User: The target is cell division protein BolA from Psittacicella.

Target sequence: MEDLISRIGEELKKLDLIDFKVFLESNHVTIVAVSELFTDMSLLKKQQYIMRATKPFLASGEIHAVHIKAFTPEQWKVEKFQYQ

Starting minibinder: SEARRRAVKRGATRLVRILAERGEHEKAAFLREVLRLAEESDDEDLLMLLANLVENYAYQIRRQQ

Folding the sequences together gives this model.
């Protein structure tokens, strides 16, 4: 049986992302996602896109909340230093 | 579902008041939009997203205490 982080990662791989990171803290998940698609997306649209991958885990109750940090590759050049 | 809609509306209404009282007007305005969408939508996936956003803001407020 795969762990939760790995299972979430498998769903994220189905999206058009250059890179992603998954952090688990208690029953909250933080997802960092990098994609050129985000250049033309509103905040809500970015949330909807990533939630396609996390919806099953929220629906099942395996996670309580998802915190999404969506970056374009240009933004990520600077922001990556803030994620340990 | 109507239960999820009610939870979103209840949570967002509370947070709007707290955020406005703290002077965080941009965040309060965003949550007012969340309320509007929750009122108008029958899309369960959208309601799930909105519930998650409400929880995100609630979590941030708790961490600032």
């Amino acid at each position: 049986m795969e762990d939760l982080i790995s299972r979430i990662g498998e769903e994220l791989k189905k999206l058009d992302l250059i890179d992603f990171k998954v952090f688990l803290e208690s029953n909250h998940v933080t997802i960092v996602a990098v994609s050129e698609l985000f250049t033309d997306m509103s905040l809500l649209k970015k949330q909807q896109y990533i939630m396609r991958a996390t919806k099953p885990f929220l629906a099942s109750g395996e996670i309580h909340a998802v915190h999404i940090k969506a970056f374009t590759p240009e933004q990520w050049k600077v922001e990556k230093f803030q994620y340990q | 579902s109507e239960a999820r809609r009610r939870a979103v509306k209840r949570g967002a209404t509370r947070l709007v008041r707290i955020l406005a009282e703290r002077g965080e007007h941009e965040k309060a305005a965003f949550l007012r939009e969340v309320l509007r969408l929750a009122e108008e939508s029958d899309d369960e996936d959208l309601l799930m997203l909105l519930a998650n956003l409400v929880e995100n803001y609630a979590y941030q407020i708790r961490r600032q205490q």

All structures and binding effects here are computed predictions, not experimental findings.

What does changing the binder's leucine 49 to asparagine, in helix 3, do?

Expert: The substitution is computed to be strongly unfavorable. Leu49 rests against the target's Leu44, Gln47, Gln48 and Met51, whereas the asparagine design has no reliable placement. A polar amide probably cannot replace leucine's hydrocarbon surface on this helical patch.

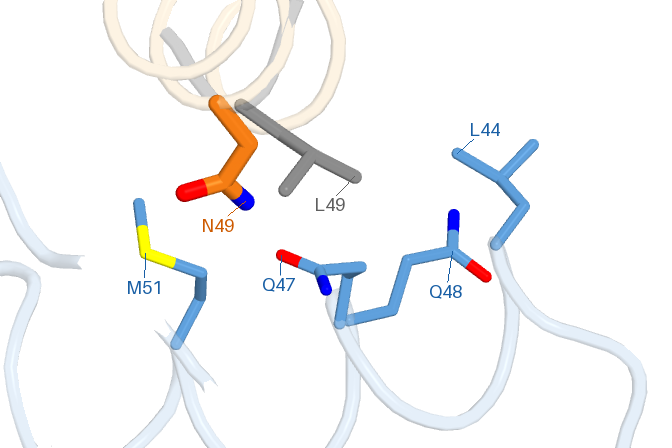
Leucine 49 to asparagine is overlaid on the earlier pose, with the old side chain gray, the new one orange, and target Leu44, Gln47, Gln48 and Met51 blue. In every panel, a dashed line is a polar contact in that particular model; a bond that most other predictions lack is treated as absent in the text.

User: What about its neighbor, methionine 48 to glutamate?

Expert: The modelled interface deteriorates sharply. Met48 lies against target Lys55 and Ala59, and with glutamate the binding arrangement becomes uncertain. Despite the nearby lysine, the cost of partly burying a charge may outweigh any attraction.

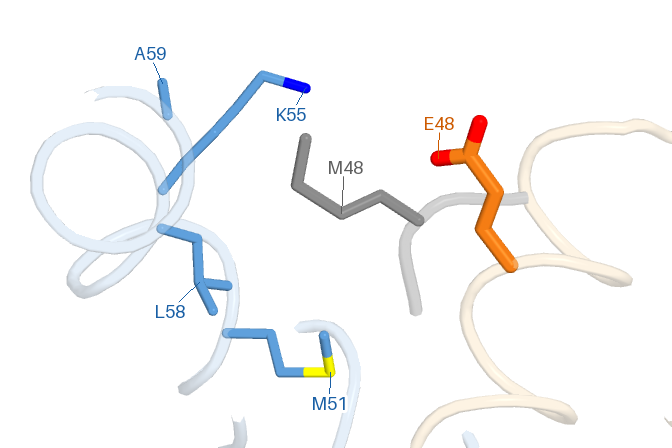
Methionine 48 to glutamate is shown with target Met51, Lys55, Leu58 and Ala59.

User: And asparagine 52 to tyrosine, a turn further along?

Expert: This is predicted to destabilize the complex greatly. Asn52 touches target Val66, a strand residue, and hydrogen-bonds to its backbone. Tyrosine leaves no dependable docking, plausibly because its ring is too large for that close approach.

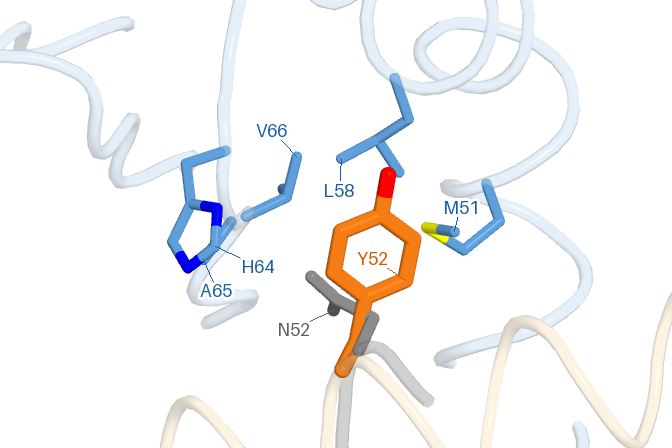
Asparagine 52 to tyrosine is overlaid on the earlier pose near target Met51, Ala65 and Val66.

User: How does methionine 48 to tyrosine fare?

Expert: It is computed to be highly unfavorable. No trustworthy arrangement replaces methionine's contacts with target Lys55 and Ala59. Together with the glutamate result, this suggests the site needs a side chain both nonpolar and flexible.

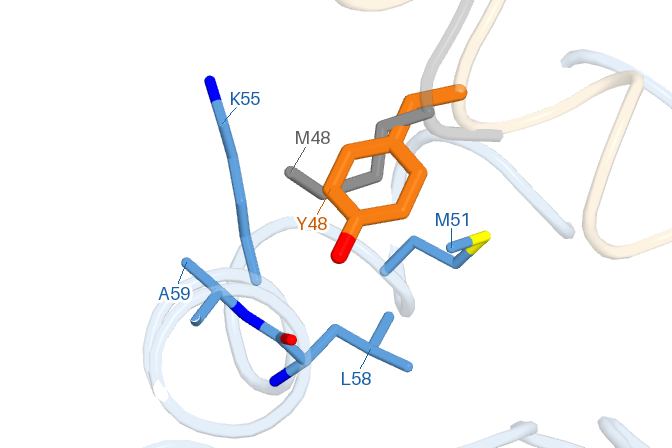
Methionine 48 to tyrosine appears beside target Met51, Lys55, Leu58 and Ala59.

User: What happens with tyrosine 59 to isoleucine, late in helix 3?

Expert: The modelled interface deteriorates severely. Tyr59 leans on the target's strand residues His28 and His67, while the isoleucine design cannot be placed with confidence. A short, branched side chain probably covers those histidines less well than a flat ring.

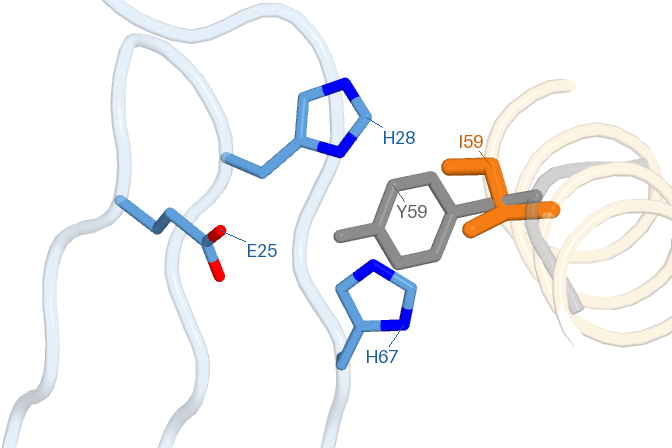
Tyrosine 59 to isoleucine is shown with target Glu25, His28 and His67.

User: And leucine 49 to glycine?

Expert: It is predicted to destabilize the complex heavily, leaving the docking unresolved. Glycine removes the side chain that meets target Leu44, Gln47, Gln48 and Met51, and may also loosen helix 3. The starting design remains the incumbent.

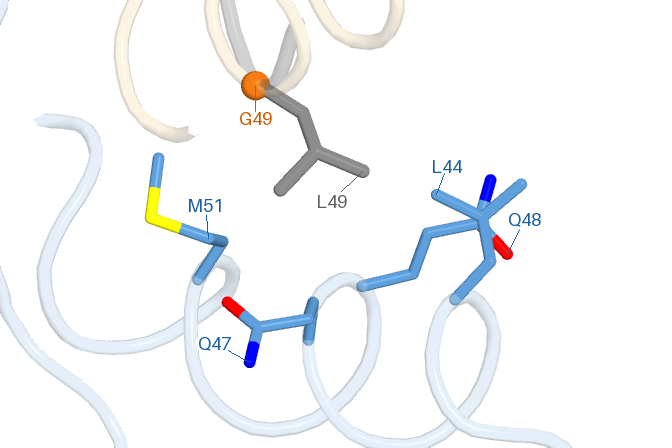
Leucine 49 to glycine is overlaid on the earlier pose beside target Leu44, Gln47, Gln48 and Met51.

User: What does alanine 7 to glycine, in helix 1, do?

Expert: The modelled interface improves, and this design becomes the incumbent. Neither residue makes a persistent target contact. Elsewhere, binder Phe30 gains target Leu44 and Gln47, and binder Met48 gains Met51, while binder Leu49 loses Leu44, Gln48 and Met51. The helices may settle differently, but the contacts offer no direct explanation.

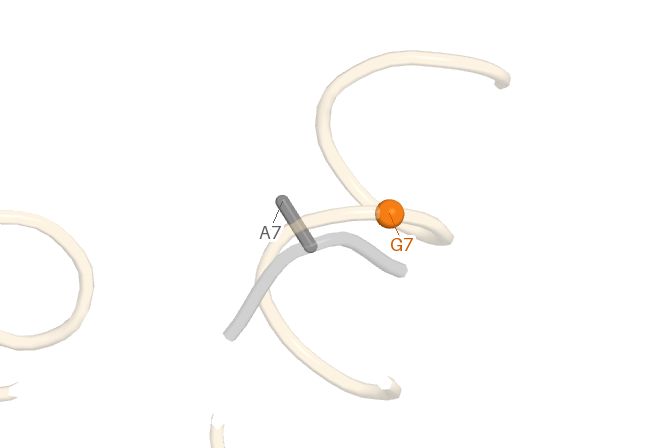
Alanine 7 to glycine is shown with no target residue close enough to draw.

User: With Gly7 carried forward, what about valine 34 to methionine plus aspartate 45 to tryptophan?

Expert: The pair is computed to be very unfavorable, with no credible bound arrangement. Val34, in helix 2, only grazes target Leu44, while Asp45, in helix 3, forms a salt bridge with target Lys55. Losing that charge pairing is a plausible cause, though neither substitution is isolated.

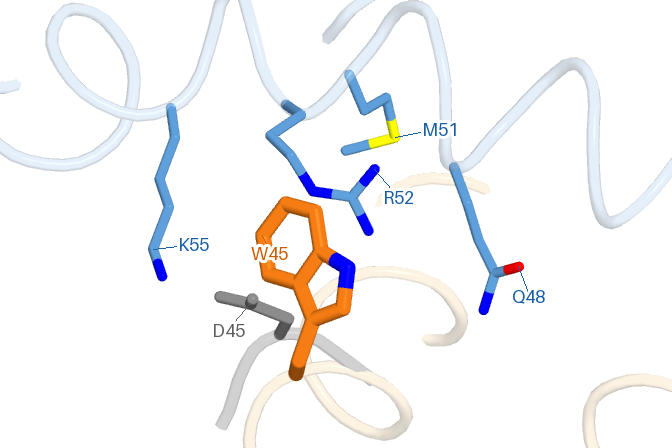
Aspartate 45 to tryptophan appears with target Gln48, Met51, Arg52 and Lys55.

User: How about asparagine 52 to leucine?

Expert: The modelled interface deteriorates drastically, and the binder's placement becomes doubtful. In the incumbent, Asn52 touches target Met51 and hydrogen-bonds to the Val66 backbone. Leucine is similar in size but its side chain cannot make that bond, suggesting the amide itself matters.

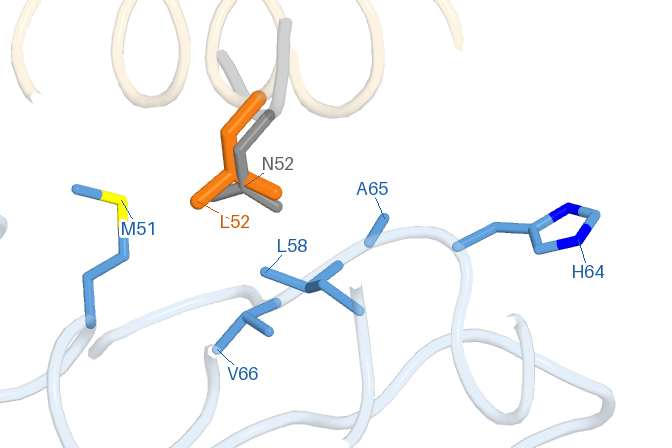
Asparagine 52 to leucine is shown near target Met51, Ala65 and Val66.

User: And asparagine 52 to glutamate with asparagine 56 to histidine, both in helix 3?

Expert: Together they are predicted to destabilize the complex severely. Both asparagines hydrogen-bond to the target's Val66 backbone, and Asn56 also touches and bonds to target His67. The variant has no convincing docking. Altered reach and hydrogen bonding may be responsible, at either position or both.

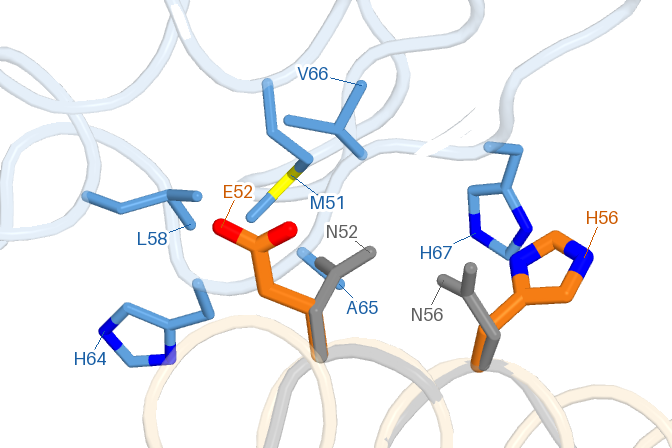
Asparagine 52 to glutamate and asparagine 56 to histidine are overlaid on the earlier pose near target Met51, Val66 and His67.

User: What of phenylalanine 30 to asparagine with valine 34 to tryptophan, in helix 2?

Expert: This design is computed to be strongly unfavorable and cannot be reliably positioned. Phe30 covers target Leu43, Leu44 and Gln47, while Val34 just brushes Leu44. Lost aromatic packing, crowding by tryptophan, or both could explain it.

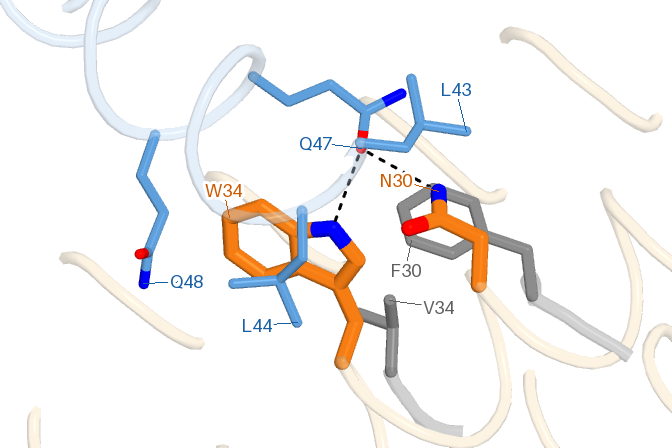
Phenylalanine 30 to asparagine and valine 34 to tryptophan appear with target Leu43, Leu44, Gln47 and Gln48.

User: What about arginine 36 to aspartate with asparagine 56 to valine?

Expert: The pair is predicted to stabilize the complex greatly, giving a new incumbent. Position 36, in helix 2, has no lasting target contact before or after. Val56 gives up asparagine's hydrogen bonds to target Val66 and His67 but still rests against His67. Binder Tyr59 regains its starting contact with His67, and binder Glu55 loses its packing against target Ala65. A compact nonpolar residue may suit the histidine's surface, but Asp36 could also contribute.

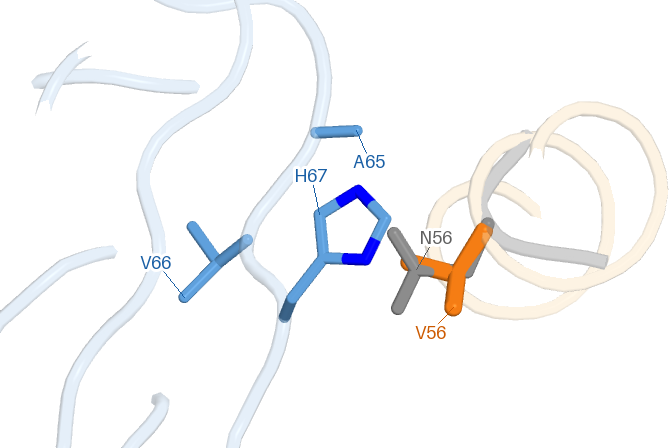
Asparagine 56 to valine is shown with target Ala65, Val66 and His67.

User: Keeping Gly7, Asp36 and Val56, what do glutamate 21 to arginine and serine 41 to glycine do?

Expert: They are computed to be about neutral, so the incumbent stays. Position 21, in helix 1, and position 41, in a loop, make no consistent target contact in either design, which fits the result.

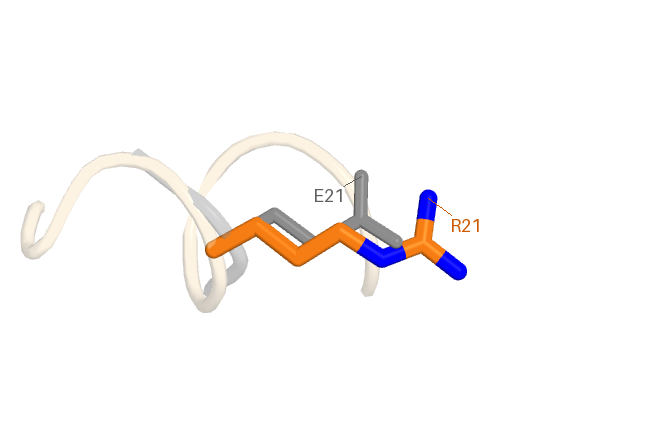
Glutamate 21 to arginine is shown with no target residue near enough to draw.

User: And asparagine 52 to tyrosine with tyrosine 59 to aspartate?

Expert: The modelled interface deteriorates greatly, leaving no well-defined complex. The design removes both the amide bonded to the target's Val66 backbone and the ring against target His28 and His67. Tyr52 alone is already damaging in the starting design, so the share due to Asp59 is unknown.

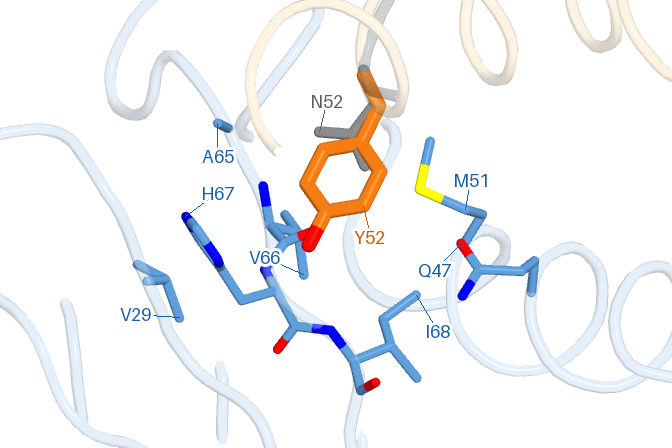
Asparagine 52 to tyrosine is overlaid on the earlier pose among target Gln47, Met51, Val66 and His67.

User: How does leucine 46 to tryptophan with asparagine 52 to alanine fare?

Expert: It is predicted to destabilize the complex sharply, and its bound position is unclear. Leu46, in helix 3, only skims target Gln48, whereas Asn52 nestles against target Met51 and Val66. Alanine cannot keep the hydrogen bond to Val66, which fits the other position 52 results, although tryptophan may also interfere.

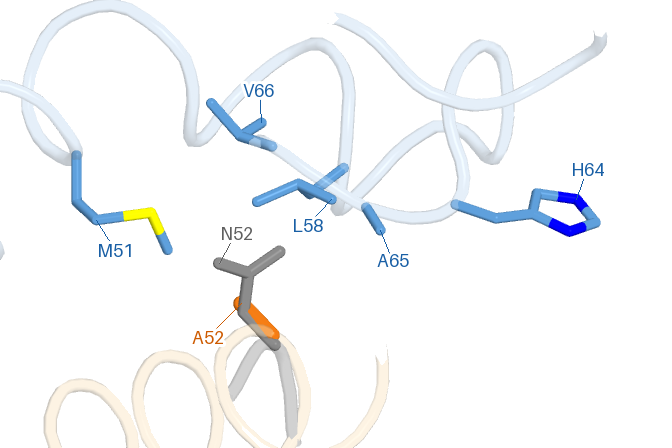
Asparagine 52 to alanine is overlaid on the earlier pose near target Met51, Ala65 and Val66.

User: What about leucine 37 to valine, in helix 2, with glutamate 55 to asparagine, in helix 3?

Expert: The predicted stability is essentially unchanged, and the incumbent stays. Either residue at 37 only brushes target Leu44. Glu55 lightly touches target His28, His64 and Ala65, whereas Asn55 sits against the loop residue His64 and hydrogen-bonds to its backbone. Binder Leu49 also recovers target Leu44, Gln48 and Met51. The contacts do not explain why these gains bring no net benefit.

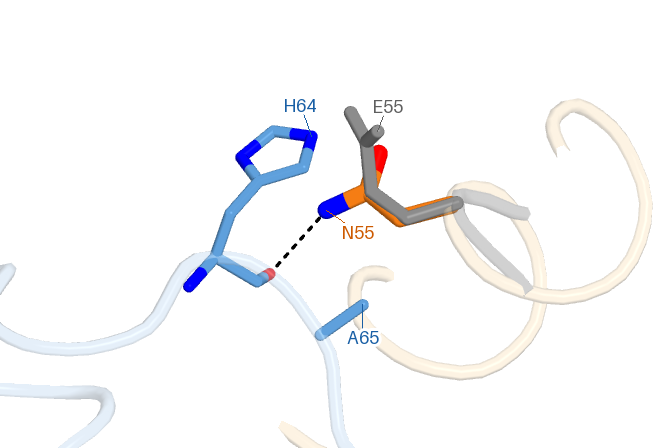
Glutamate 55 to asparagine appears beside target His64 and Ala65.

User: Which design is best overall?

Expert: It is the one combining alanine 7 to glycine, arginine 36 to aspartate and asparagine 56 to valine. It is computed to be far more favorable than the start, with a confidently modelled interface.

Final sequence: SEARRRGVKRGATRLVRILAERGEHEKAAFLREVLDLAEESDDEDLLMLLANLVEVYAYQIRRQQ

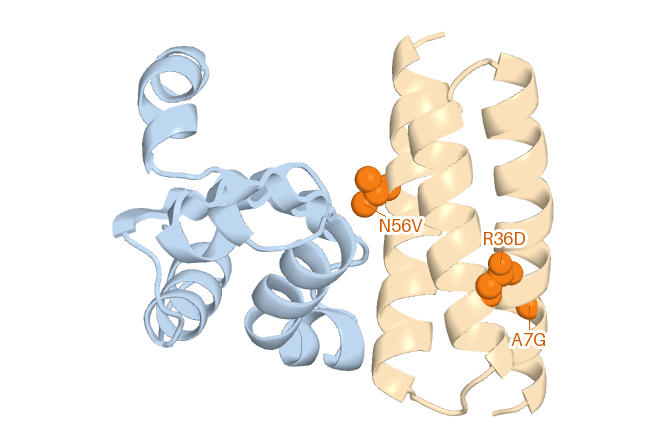
The whole final complex shows the target in pale blue and the binder in pale orange, with side chains that differ from the start as orange spheres.

User: What does this target want from a binder?

Expert: Against the target's helices, the predictions favor nonpolar binder side chains: aromatic Phe30 on Leu43, Leu44 and Gln47, flexible Met48 on Met51, Lys55, Leu58 and Ala59, and Leu49 on Gln47. Acidic Asp45 pairs with target Lys55, though the evidence for Asp45 and Phe30 comes from paired substitutions.

Against the target's strands, they favor the binder's Asn52 amide bonded to the Val66 backbone, aromatic Tyr59 on His28 and His67, and compact Val56 on His67, at least alongside Asp36.

They argue against replacing Asn52, putting glutamate or tyrosine at 48, making 49 polar or tiny, or removing the ring at 59.